# Mutating an antibody Fv against an HPr domain-containing protein

A methionine on a helix stood at the centre of the modelled binding site on the target, an HPr domain-containing protein from Eubacteriales. Valine and phenylalanine side chains formed a hydrophobic patch around it, flanked by a loop serine and by strands bearing aspartates. All complexes described here were computed, and every binding outcome was a prediction drawn from them rather than a measurement.

Target sequence: MKSIMIRLETIEGVKDFVSIMAQFQGNFDLASGRYVVDAKSVMGIFSMDLSRTLELRILETNEEEKEILAALKPFITDMP

Starting Fv: VH: QITLKESGPTLVKPTQTLTLTCTFSGFSLSTDDGQDSWIRQPPGKALEWLASILGEDFNFYNPSLKSRLTVTKDTSKNQVVLTMTNMDPVDTATYYCARLEDGVKNYWGQGTLVTVSS VL: DIQMTQSPSSLSTSVGDRVTITCRASQDIYNNLAWYQQKPGKAPKLLIYDATTLESGVASRFSGSGSGTDFTFTISSLQPEDVATYFCQQHNNDEWTFGQGTKLEIK

Backbone model:
């Protein structure tokens, strides 16, 4: 399992993020501690505390990880 | 103190369009605020989610009712509005608005009973 | 479409008894489940979110457990003011789905 740390911050960030994730085939989760949602679900993601850094979990995909990282560059963060 | 209050007609005839307004007090709506939702409950039955709106224009609808529902948000009036077309006696229910903020803050109005009969 | 099946439909028991209500999701919803209390003529009141986390101001006799598809709501010692209908609700996807409710009464 690969994971990427991201921040979404706003409803517009969530909308943009989900639009990007919809282009990739596979299973992706978004996590914050024990709180986990489908990374392609807008209402599910909005139920999370968006003020925190979130962990995108790449569970199963045929997509190139470098393509996913490139698409998500605006959201990627080092912040804990 | 944040409060939500539903308003609109309490009696509607079959085939008419229902318009319900949720008015917020104790804070101002903004474009990056919470998720606002409409839920109904027929007498003695389970809650049924109808629609949600995030921001001003990101709408979600119950798939079984989608063709009959429209939800809008007017931040200048501090209101969220539900429109439901082609009302039928089976749509008789208490209609609630609710708000979810920051993933965990949950607010409900007191509900308004809407009766659909000829 | 995620279905929520709640059990039992009704329950009658005595003050001081332990109450257990279950909710099953038709697919994995992780911990994206809430428990509500609803008294007659009132709006639902959130008791527990994220399956296990007590809402602020909610009595410690209420608890939730489970993850994935099977969830349990517990009242450790039933009080007279706990007479109500209890609902589970999932928020894992772009729809909200509620359980059918459990009507709790005191003998």
């Amino acid at each position: 399992m690969k994971s990427i740390m991201i921040r979404l911050e706003t409803i517009e960030g969530v909308k943009d993020f989900v639009s990007i994730m919809a282009q990739f085939q596979g299973n992706f989760d978004l996590a914050s501690g024990r709180y986990v949602v489908d990374a392609k679900s807008v209402m599910g993601i909005f139920s999370m505390d968006l003020s925190r850094t979130l962990e995108l979990r790449i569970l199963e995909t045929n997509e190139e990880e470098k393509e996913i990282l490139a698409a998500l560059k605006p959201f990627i963060t080092d912040m804990p | 103190q944040i409060t939500l209050k539903e308003s609109g007609p309490t009696l509607v005839k079959p085939t008419q369009t229902l318009t319900l307004t949720c008015t917020f007090s104790g804070f101002s709506l903004s474009t990056d605020d919470g998720q606002d939702s409409w839920i109904r409950q027929p007498p003695g039955k389970a809650l049924e989610w109808l629609a949600s709106i995030l921001g001003e224009d990101f709408n979600f609808y119950n798939p079984s009712l989608k063709s009959r529902l429209t939800v809008t948000k007017d931040t200048s009036k501090n209101q969220v509005v539900l429109t439901m077309t082609n009302m039928d006696p089976v749509d008789t229910a208490t209609y609630y608005c609710a708000r979810l903020e920051d993933g965990v803050k949950n607010y409900w109005g007191q509900g308004t009973l809407v009766t659909v009969s000829s | 479409d995620i279905q929520m099946t709640q059990s039992p439909s009704s329950l009658s028991t005595s003050v001081g008894d332990r109450v257990t209500i279950t909710c099953r999701a038709s697919q994995d919803i992780y911990n994206n489940l809430a428990w509500y209390q609803q008294k007659p003529g009132k709006a639902p009141k959130l008791l527990i979110y994220d399956a296990t986390t007590l809402e602020s101001g909610v009595a410690s006799r209420f608890s939730g457990s489970g993850s994935g598809t099977d969830f349990t709501f517990t009242i450790s010692s039933l009080q007279p003011e706990d007479v109500a209908t209890y609902f589970c609700q999932q928020h894992n996807n772009d729809e909200w789905t509620f359980g059918q409710g459990t009507k709790l009464e005191i003998k």

Binder residues carry the prefix H: for the heavy chain or L: for the light chain, and residues without a prefix belong to the target. Numbering is sequential along each chain and follows no antibody scheme. Each variant was made from the template, the best design up to that point, and compared with it.

## 1. H:p.Phe58Asn

In the starting Fv, H:Phe58 of CDR-H2 lay against the target's Lys15 and Val42. Changing it to asparagine rendered the binder less potent in the prediction, and the template was kept.

The variant could not be placed reliably on the target. A short, polar amide was probably a poor substitute for a ring that covered a valine and the hydrocarbon stem of a lysine.

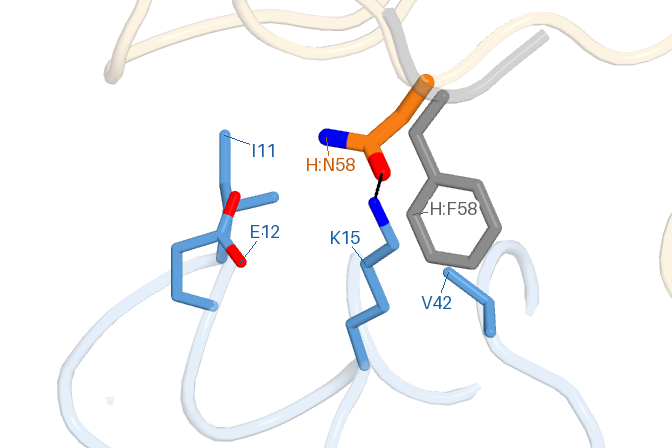
The site of H:p.Phe58Asn, with the old side chain in gray, the new one in orange, and target Ile11, Glu12, Lys15 and Val42 in blue. The close-ups each come from a single predicted structure, whose polar contacts are dashed; the discussion ignores those that don't recur across predictions.

## 2. L:p.His91Glu

This mutation put glutamate in place of L:His91, a CDR-L3 residue that grazed Gly44 and Ser47. Had it gone ahead, it would have displaced the better predicted binder, so the template stayed.

No dependable pose emerged. One possible cost was the partial burial of a negative charge beside uncharged target residues.

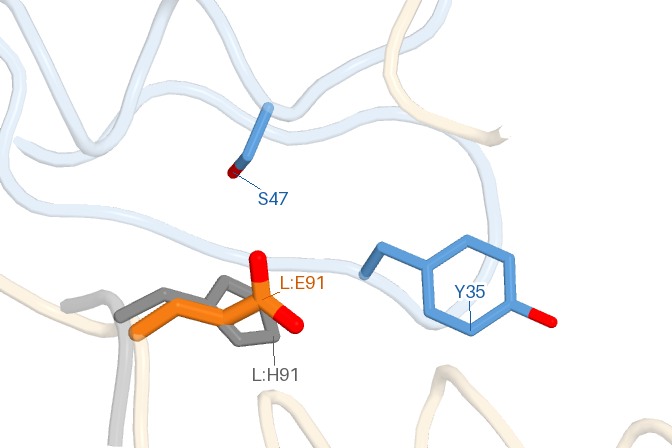
L:p.His91Glu beside target Tyr35 and Ser47.

## 3. L:p.Asn32Arg and L:p.His91Gln

L:Asn32 in CDR-L1, which hydrogen-bonded to the backbone of Val36, became arginine, while L:His91, near Gly44 and Ser47, became glutamine. Predicted binding with the pair worsened, and neither was retained.

The new contacts were uncertain. Arginine may have been too long for the space beside the target strand, but its effect could not be separated from that of the glutamine.

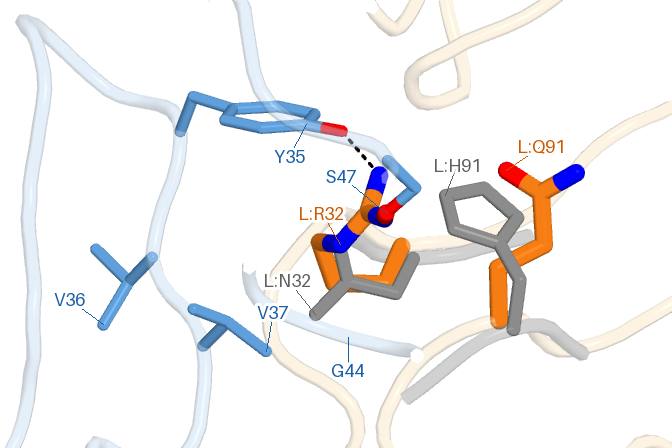
L:p.Asn32Arg and L:p.His91Gln with target Tyr35, Val36, Val37, Gly44 and Ser47.

## 4. L:p.Tyr30Val

Valine replaced L:Tyr30 of CDR-L1, which hydrogen-bonded to Asp29 and rested against both Asp29 and Val36. The variant led to a predicted affinity loss and was set aside.

Its placement was too uncertain to interpret. Valine is short and has no side-chain hydrogen-bond donor, so it presumably gave up the link to Asp29.

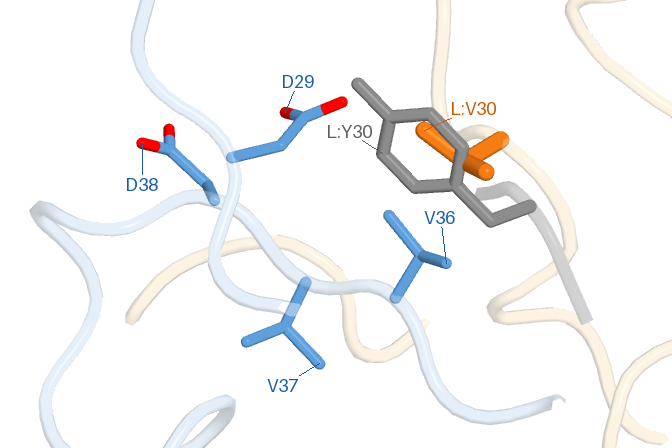
L:p.Tyr30Val near target Asp29, Val36, Val37 and Asp38.

## 5. H:p.Gln35Phe

H:Gln35 in CDR-H1, in contact with Met43 and Phe46, was changed to phenylalanine. The prediction flagged an affinity loss, leaving the template unchanged.

No trustworthy bound arrangement was found. An aromatic ring would ordinarily suit these hydrophobic neighbours, so the difficulty may have been fitting a broad, rigid group into space occupied by a flexible one.

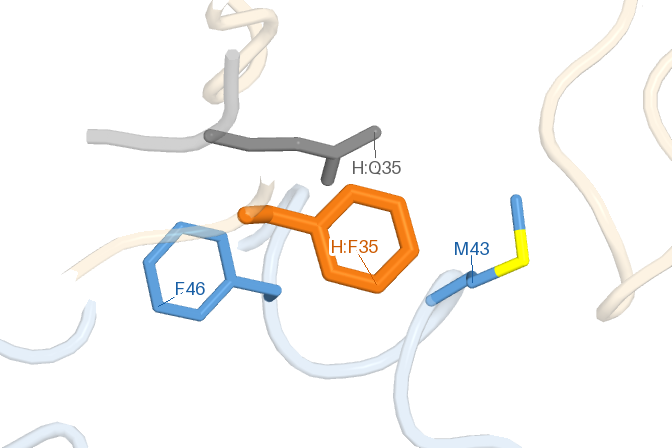
H:p.Gln35Phe with target Met43 and Phe46.

## 6. L:p.Asn32Val

L:Asn32 was mutated alone this time, exchanging the amide that bonded to the Val36 backbone for valine. In the model, this appeared to improve binding, and the variant became the template.

L:Val32 lost the hydrogen bond and only brushed Val37. Elsewhere, L:Tyr30 gained contact with Asp38, L:His91 with Met43 and L:Asp94 with Val42, while H:Ser52 lost contact with Met43. The small nonpolar residue may have helped by letting the light chain settle differently against the target.

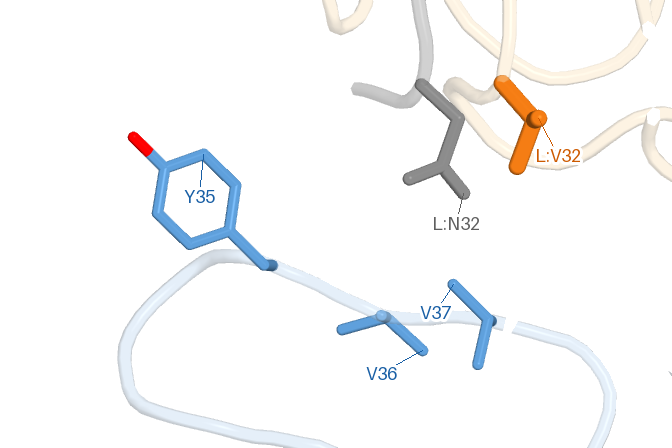
L:p.Asn32Val alongside target Tyr35, Val36 and Val37.

## 7. H:p.Phe58Met and L:p.Asn31Thr

Methionine replaced H:Phe58, which lay on Lys15 and Val42, and threonine replaced L:Asn31 of CDR-L1, which by now only skimmed Arg34, Tyr35 and Val36. Together they rendered the binder more potent in the prediction, and both were carried forward.

H:Met58 kept the contact with Lys15 but not with Val42, and L:Thr31 touched its neighbours as lightly as asparagine had. These contacts did not explain the gain, and neither mutation could be credited alone. Methionine did preserve the length and nonpolar character that asparagine lacked in variant 1, which may be why it was accommodated.

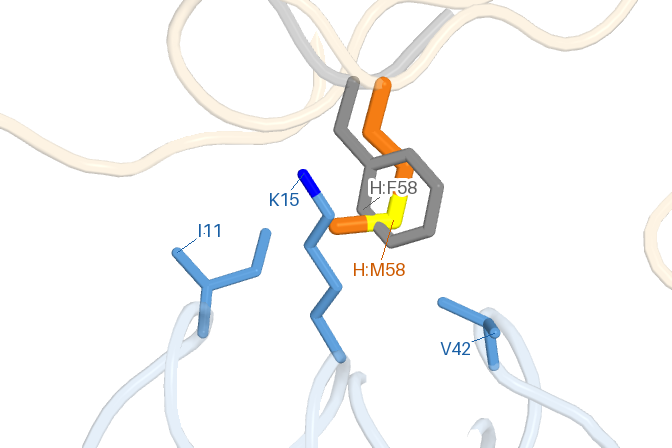
H:p.Phe58Met with target Ile11, Lys15 and Val42.

## 8. L:p.Asn92Tyr

L:Asn92 in CDR-L3, whose backbone hydrogen-bonded to Ser41, was changed to tyrosine. Adopting this mutation would have meant giving up a far better predicted binder, so the template stood.

The model offered no reliable pose. Although the original bond came from the main chain, a bulky ring could have shifted the loop enough to disrupt it.

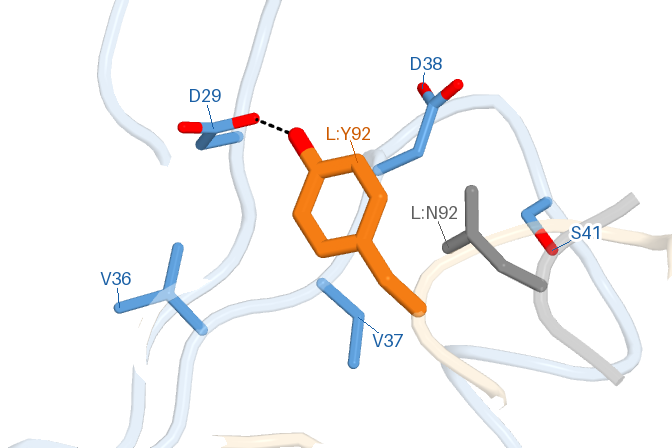
L:p.Asn92Tyr among target Asp29, Val36, Val37, Asp38 and Ser41.

## 9. L:p.Asp94Val

Valine was substituted for L:Asp94 in CDR-L3. The aspartate nestled against Ser41, Val42 and Met43, hydrogen-bonding to the serine and to the backbone of the other two. Predicted binding with valine worsened sharply, and aspartate was retained.

The variant had no well-defined pose. The carboxylate had probably capped the start of the target helix, where backbone NH groups lack partners within the helix. A valine side chain cannot accept those bonds.

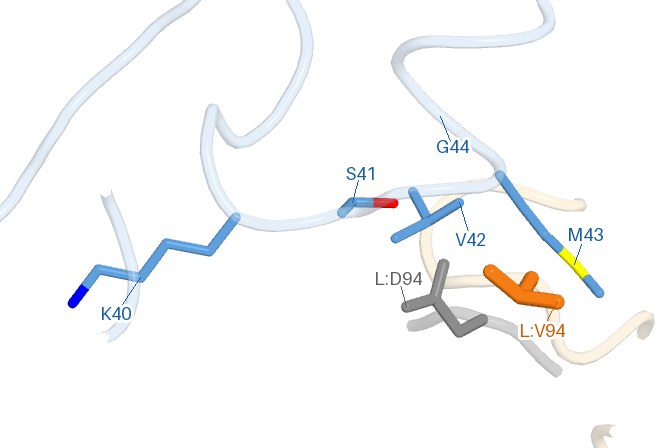
L:p.Asp94Val laid onto the earlier design's pose, with target Lys40, Ser41, Val42, Met43 and Gly44.

## 10. H:p.Gly103Tyr

H:Gly103 in CDR-H3, which made only glancing contact with Phe46 and Ser47, became tyrosine. The variant came out at roughly predicted affinity parity and was not adopted.

H:Tyr103 lay against Ser47, Met48 and Asp49 and hydrogen-bonded to Asp49. The value of these additions may have been offset by the cost of stripping water from the aspartate or by the loss of glycine's backbone freedom.

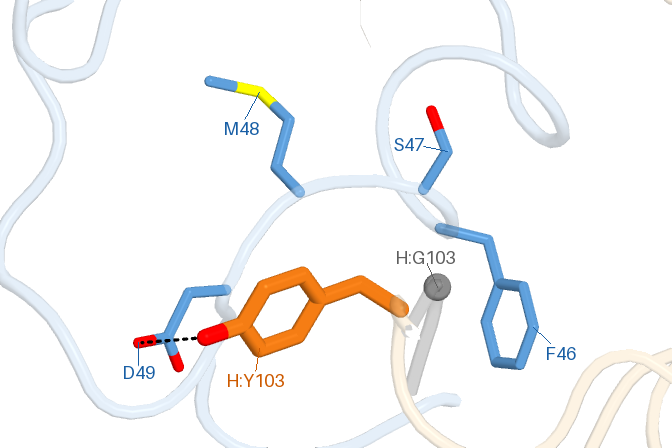
H:p.Gly103Tyr with target Phe46, Ser47, Met48 and Asp49.

## 11. H:p.Phe60Leu

H:Phe60 of CDR-H2, which covered Val42 and Met43, was replaced by leucine. The prediction flagged a large affinity loss, and phenylalanine stayed.

Leucine's contacts could not be established. Since both side chains are hydrophobic, the result suggested that the ring's reach and flat surface mattered here.

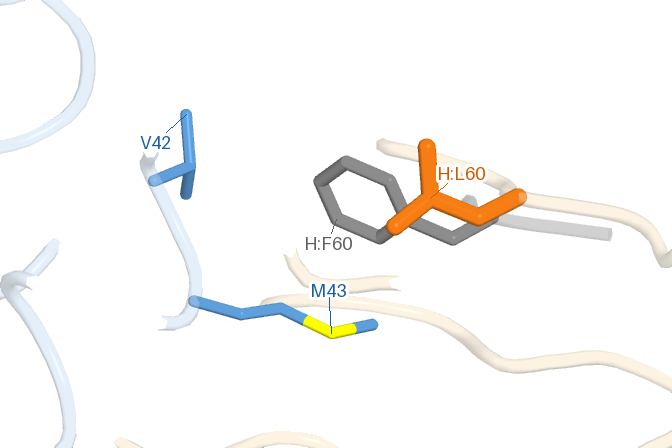
H:p.Phe60Leu superimposed on the earlier design's pose, with target Val42 and Met43.

## 12. L:p.Asn92Ile

Isoleucine was tried at L:Asn92, the residue bonded through its backbone to Ser41. It appeared to impair modelled binding severely and was discarded.

The bound geometry was unresolved. With both tyrosine and isoleucine disfavoured, this position seemed to need a compact polar side chain, perhaps to preserve the fit of CDR-L3.

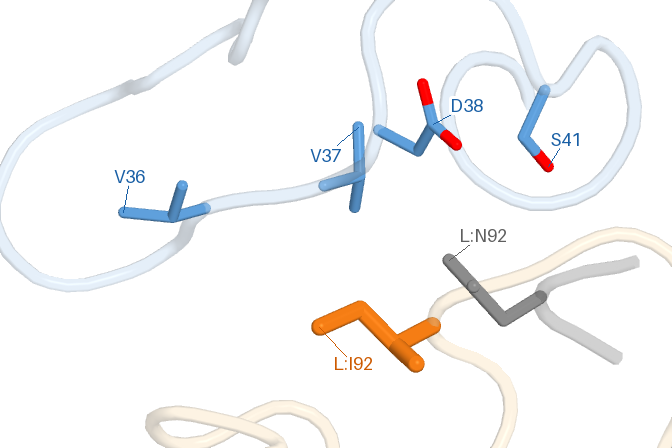
L:p.Asn92Ile near target Val36, Val37, Asp38 and Ser41.

## 13. L:p.Tyr30Lys

In this template, L:Tyr30 hydrogen-bonded to Asp29 and lay along Val36, Val37 and Asp38. Mutating it to lysine was predicted to render the binder more potent, and the variant became the template.

L:Lys30 formed a salt bridge with Asp29 and rested against Asp29, Val36 and Val37. L:Asn92 also gained a hydrogen bond to the Asp38 backbone. Lysine probably suited this acidic surface by combining reach with positive charge. Tyrosine had offered reach and a neutral donor, and the valine of variant 4 had offered neither.

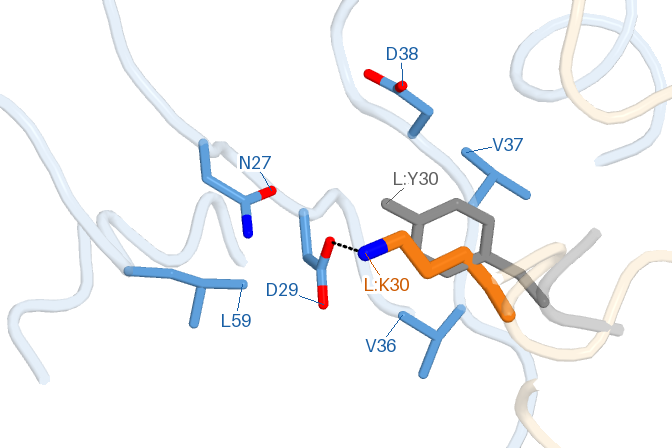
L:p.Tyr30Lys with target Asn27, Asp29, Val36, Val37, Asp38 and Leu59.

## 14. L:p.Glu95Gln

L:Glu95 in CDR-L3, at the fringe of Met43, was changed to its neutral counterpart, glutamine. Had the mutation gone ahead, the template would have been about matched in predicted binding. It was not carried forward.

L:Gln95 remained just as peripheral, suggesting that the charge here contributed little to the interface.

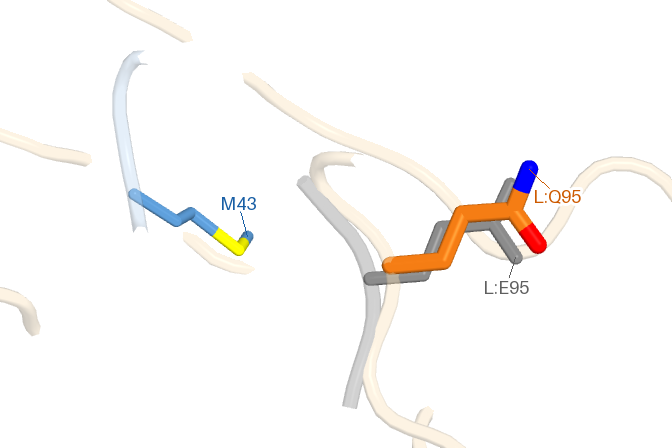
L:p.Glu95Gln beside target Met43.

## 15. H:p.Gly103Ala

Alanine added a methyl group to H:Gly103, which lightly touched Phe46 and Ser47. Computed binding with this mutation worsened, so glycine remained.

H:Ala103 grazed only Ser47, and L:Thr53 gained a hydrogen bond to Tyr35, changes that did not clearly account for the loss. Possibly any side chain strained this loop, and the tyrosine of variant 10 repaid that cost with contacts beyond alanine's reach.

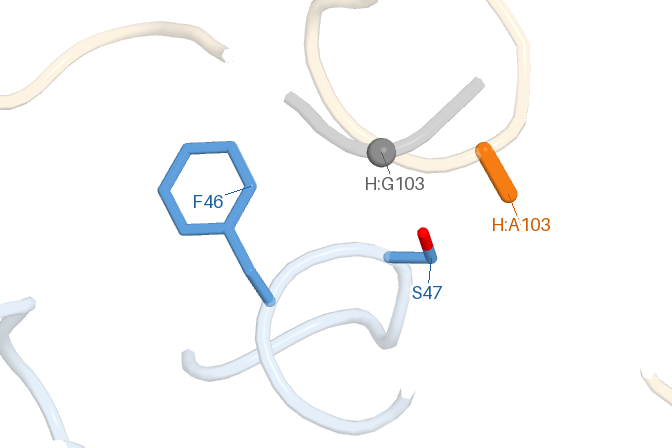
H:p.Gly103Ala with target Phe46 and Ser47.

## 16. L:p.Val32Ile

L:Val32, by now seated against Val37, was enlarged by one carbon to isoleucine. The variant led to a large predicted affinity loss and was dropped.

L:Ile32 still rested on Val37, so the contacts gave no explanation. A tight size limit was plausible, and would also fit variant 3, although the arginine there came with a second mutation.

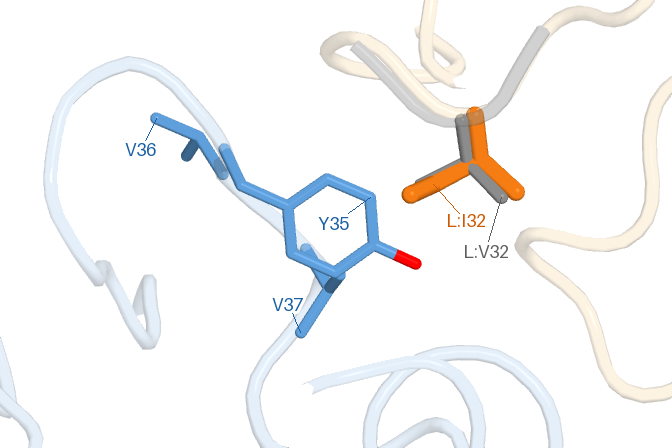
L:p.Val32Ile alongside target Tyr35, Val36 and Val37.

## The resulting design

The best design was variant 13, which carried H:p.Phe58Met, L:p.Tyr30Lys, L:p.Asn31Thr and L:p.Asn32Val. It was predicted to bind far better than the starting Fv, and its interface was modelled with moderate confidence.

Final Fv: VH: QITLKESGPTLVKPTQTLTLTCTFSGFSLSTDDGQDSWIRQPPGKALEWLASILGEDMNFYNPSLKSRLTVTKDTSKNQVVLTMTNMDPVDTATYYCARLEDGVKNYWGQGTLVTVSS VL: DIQMTQSPSSLSTSVGDRVTITCRASQDIKTVLAWYQQKPGKAPKLLIYDATTLESGVASRFSGSGSGTDFTFTISSLQPEDVATYFCQQHNNDEWTFGQGTKLEIK

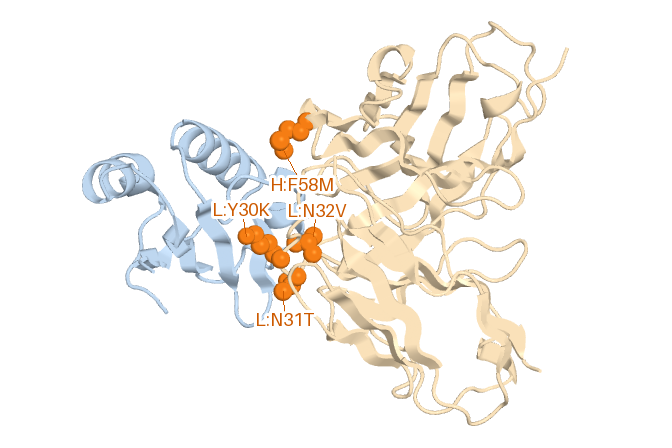
The whole final complex, with the target in pale blue, the binder in pale orange and the side chains that differ from the start as orange spheres.

## What the predictions favoured

The favoured design enclosed the target's Met43 with H:Gln35, H:Trp49, H:Phe60, L:His91, L:Asp94 and L:Trp96, while H:Leu54 met Phe46. The tryptophans and the leucine were never varied. The strongest preferences around this helix were for an aromatic ring at H:60, an aspartate at L:94 to bond with Ser41 and the helix backbone, and a compact polar asparagine at L:92.

Along the target's strands, the predictions favoured a long, positive side chain at L:30 to pair with Asp29 and a small hydrophobic one at L:32 against Val37. L:Thr31 bonded to the Val36 backbone in the final model and H:Met58 lay against Lys15, but their benefit was seen only as a pair.

The predictions argued most strongly against removing the carboxylate of L:Asp94, trading H:Phe60 for leucine, putting bulky hydrophobic groups at L:92, or enlarging L:Val32. They also disfavoured phenylalanine at H:35, asparagine at H:58, valine at L:30 and glutamate at L:91. At H:103 they gave no reason to replace glycine, since alanine lowered predicted binding and tyrosine added contacts without improving it.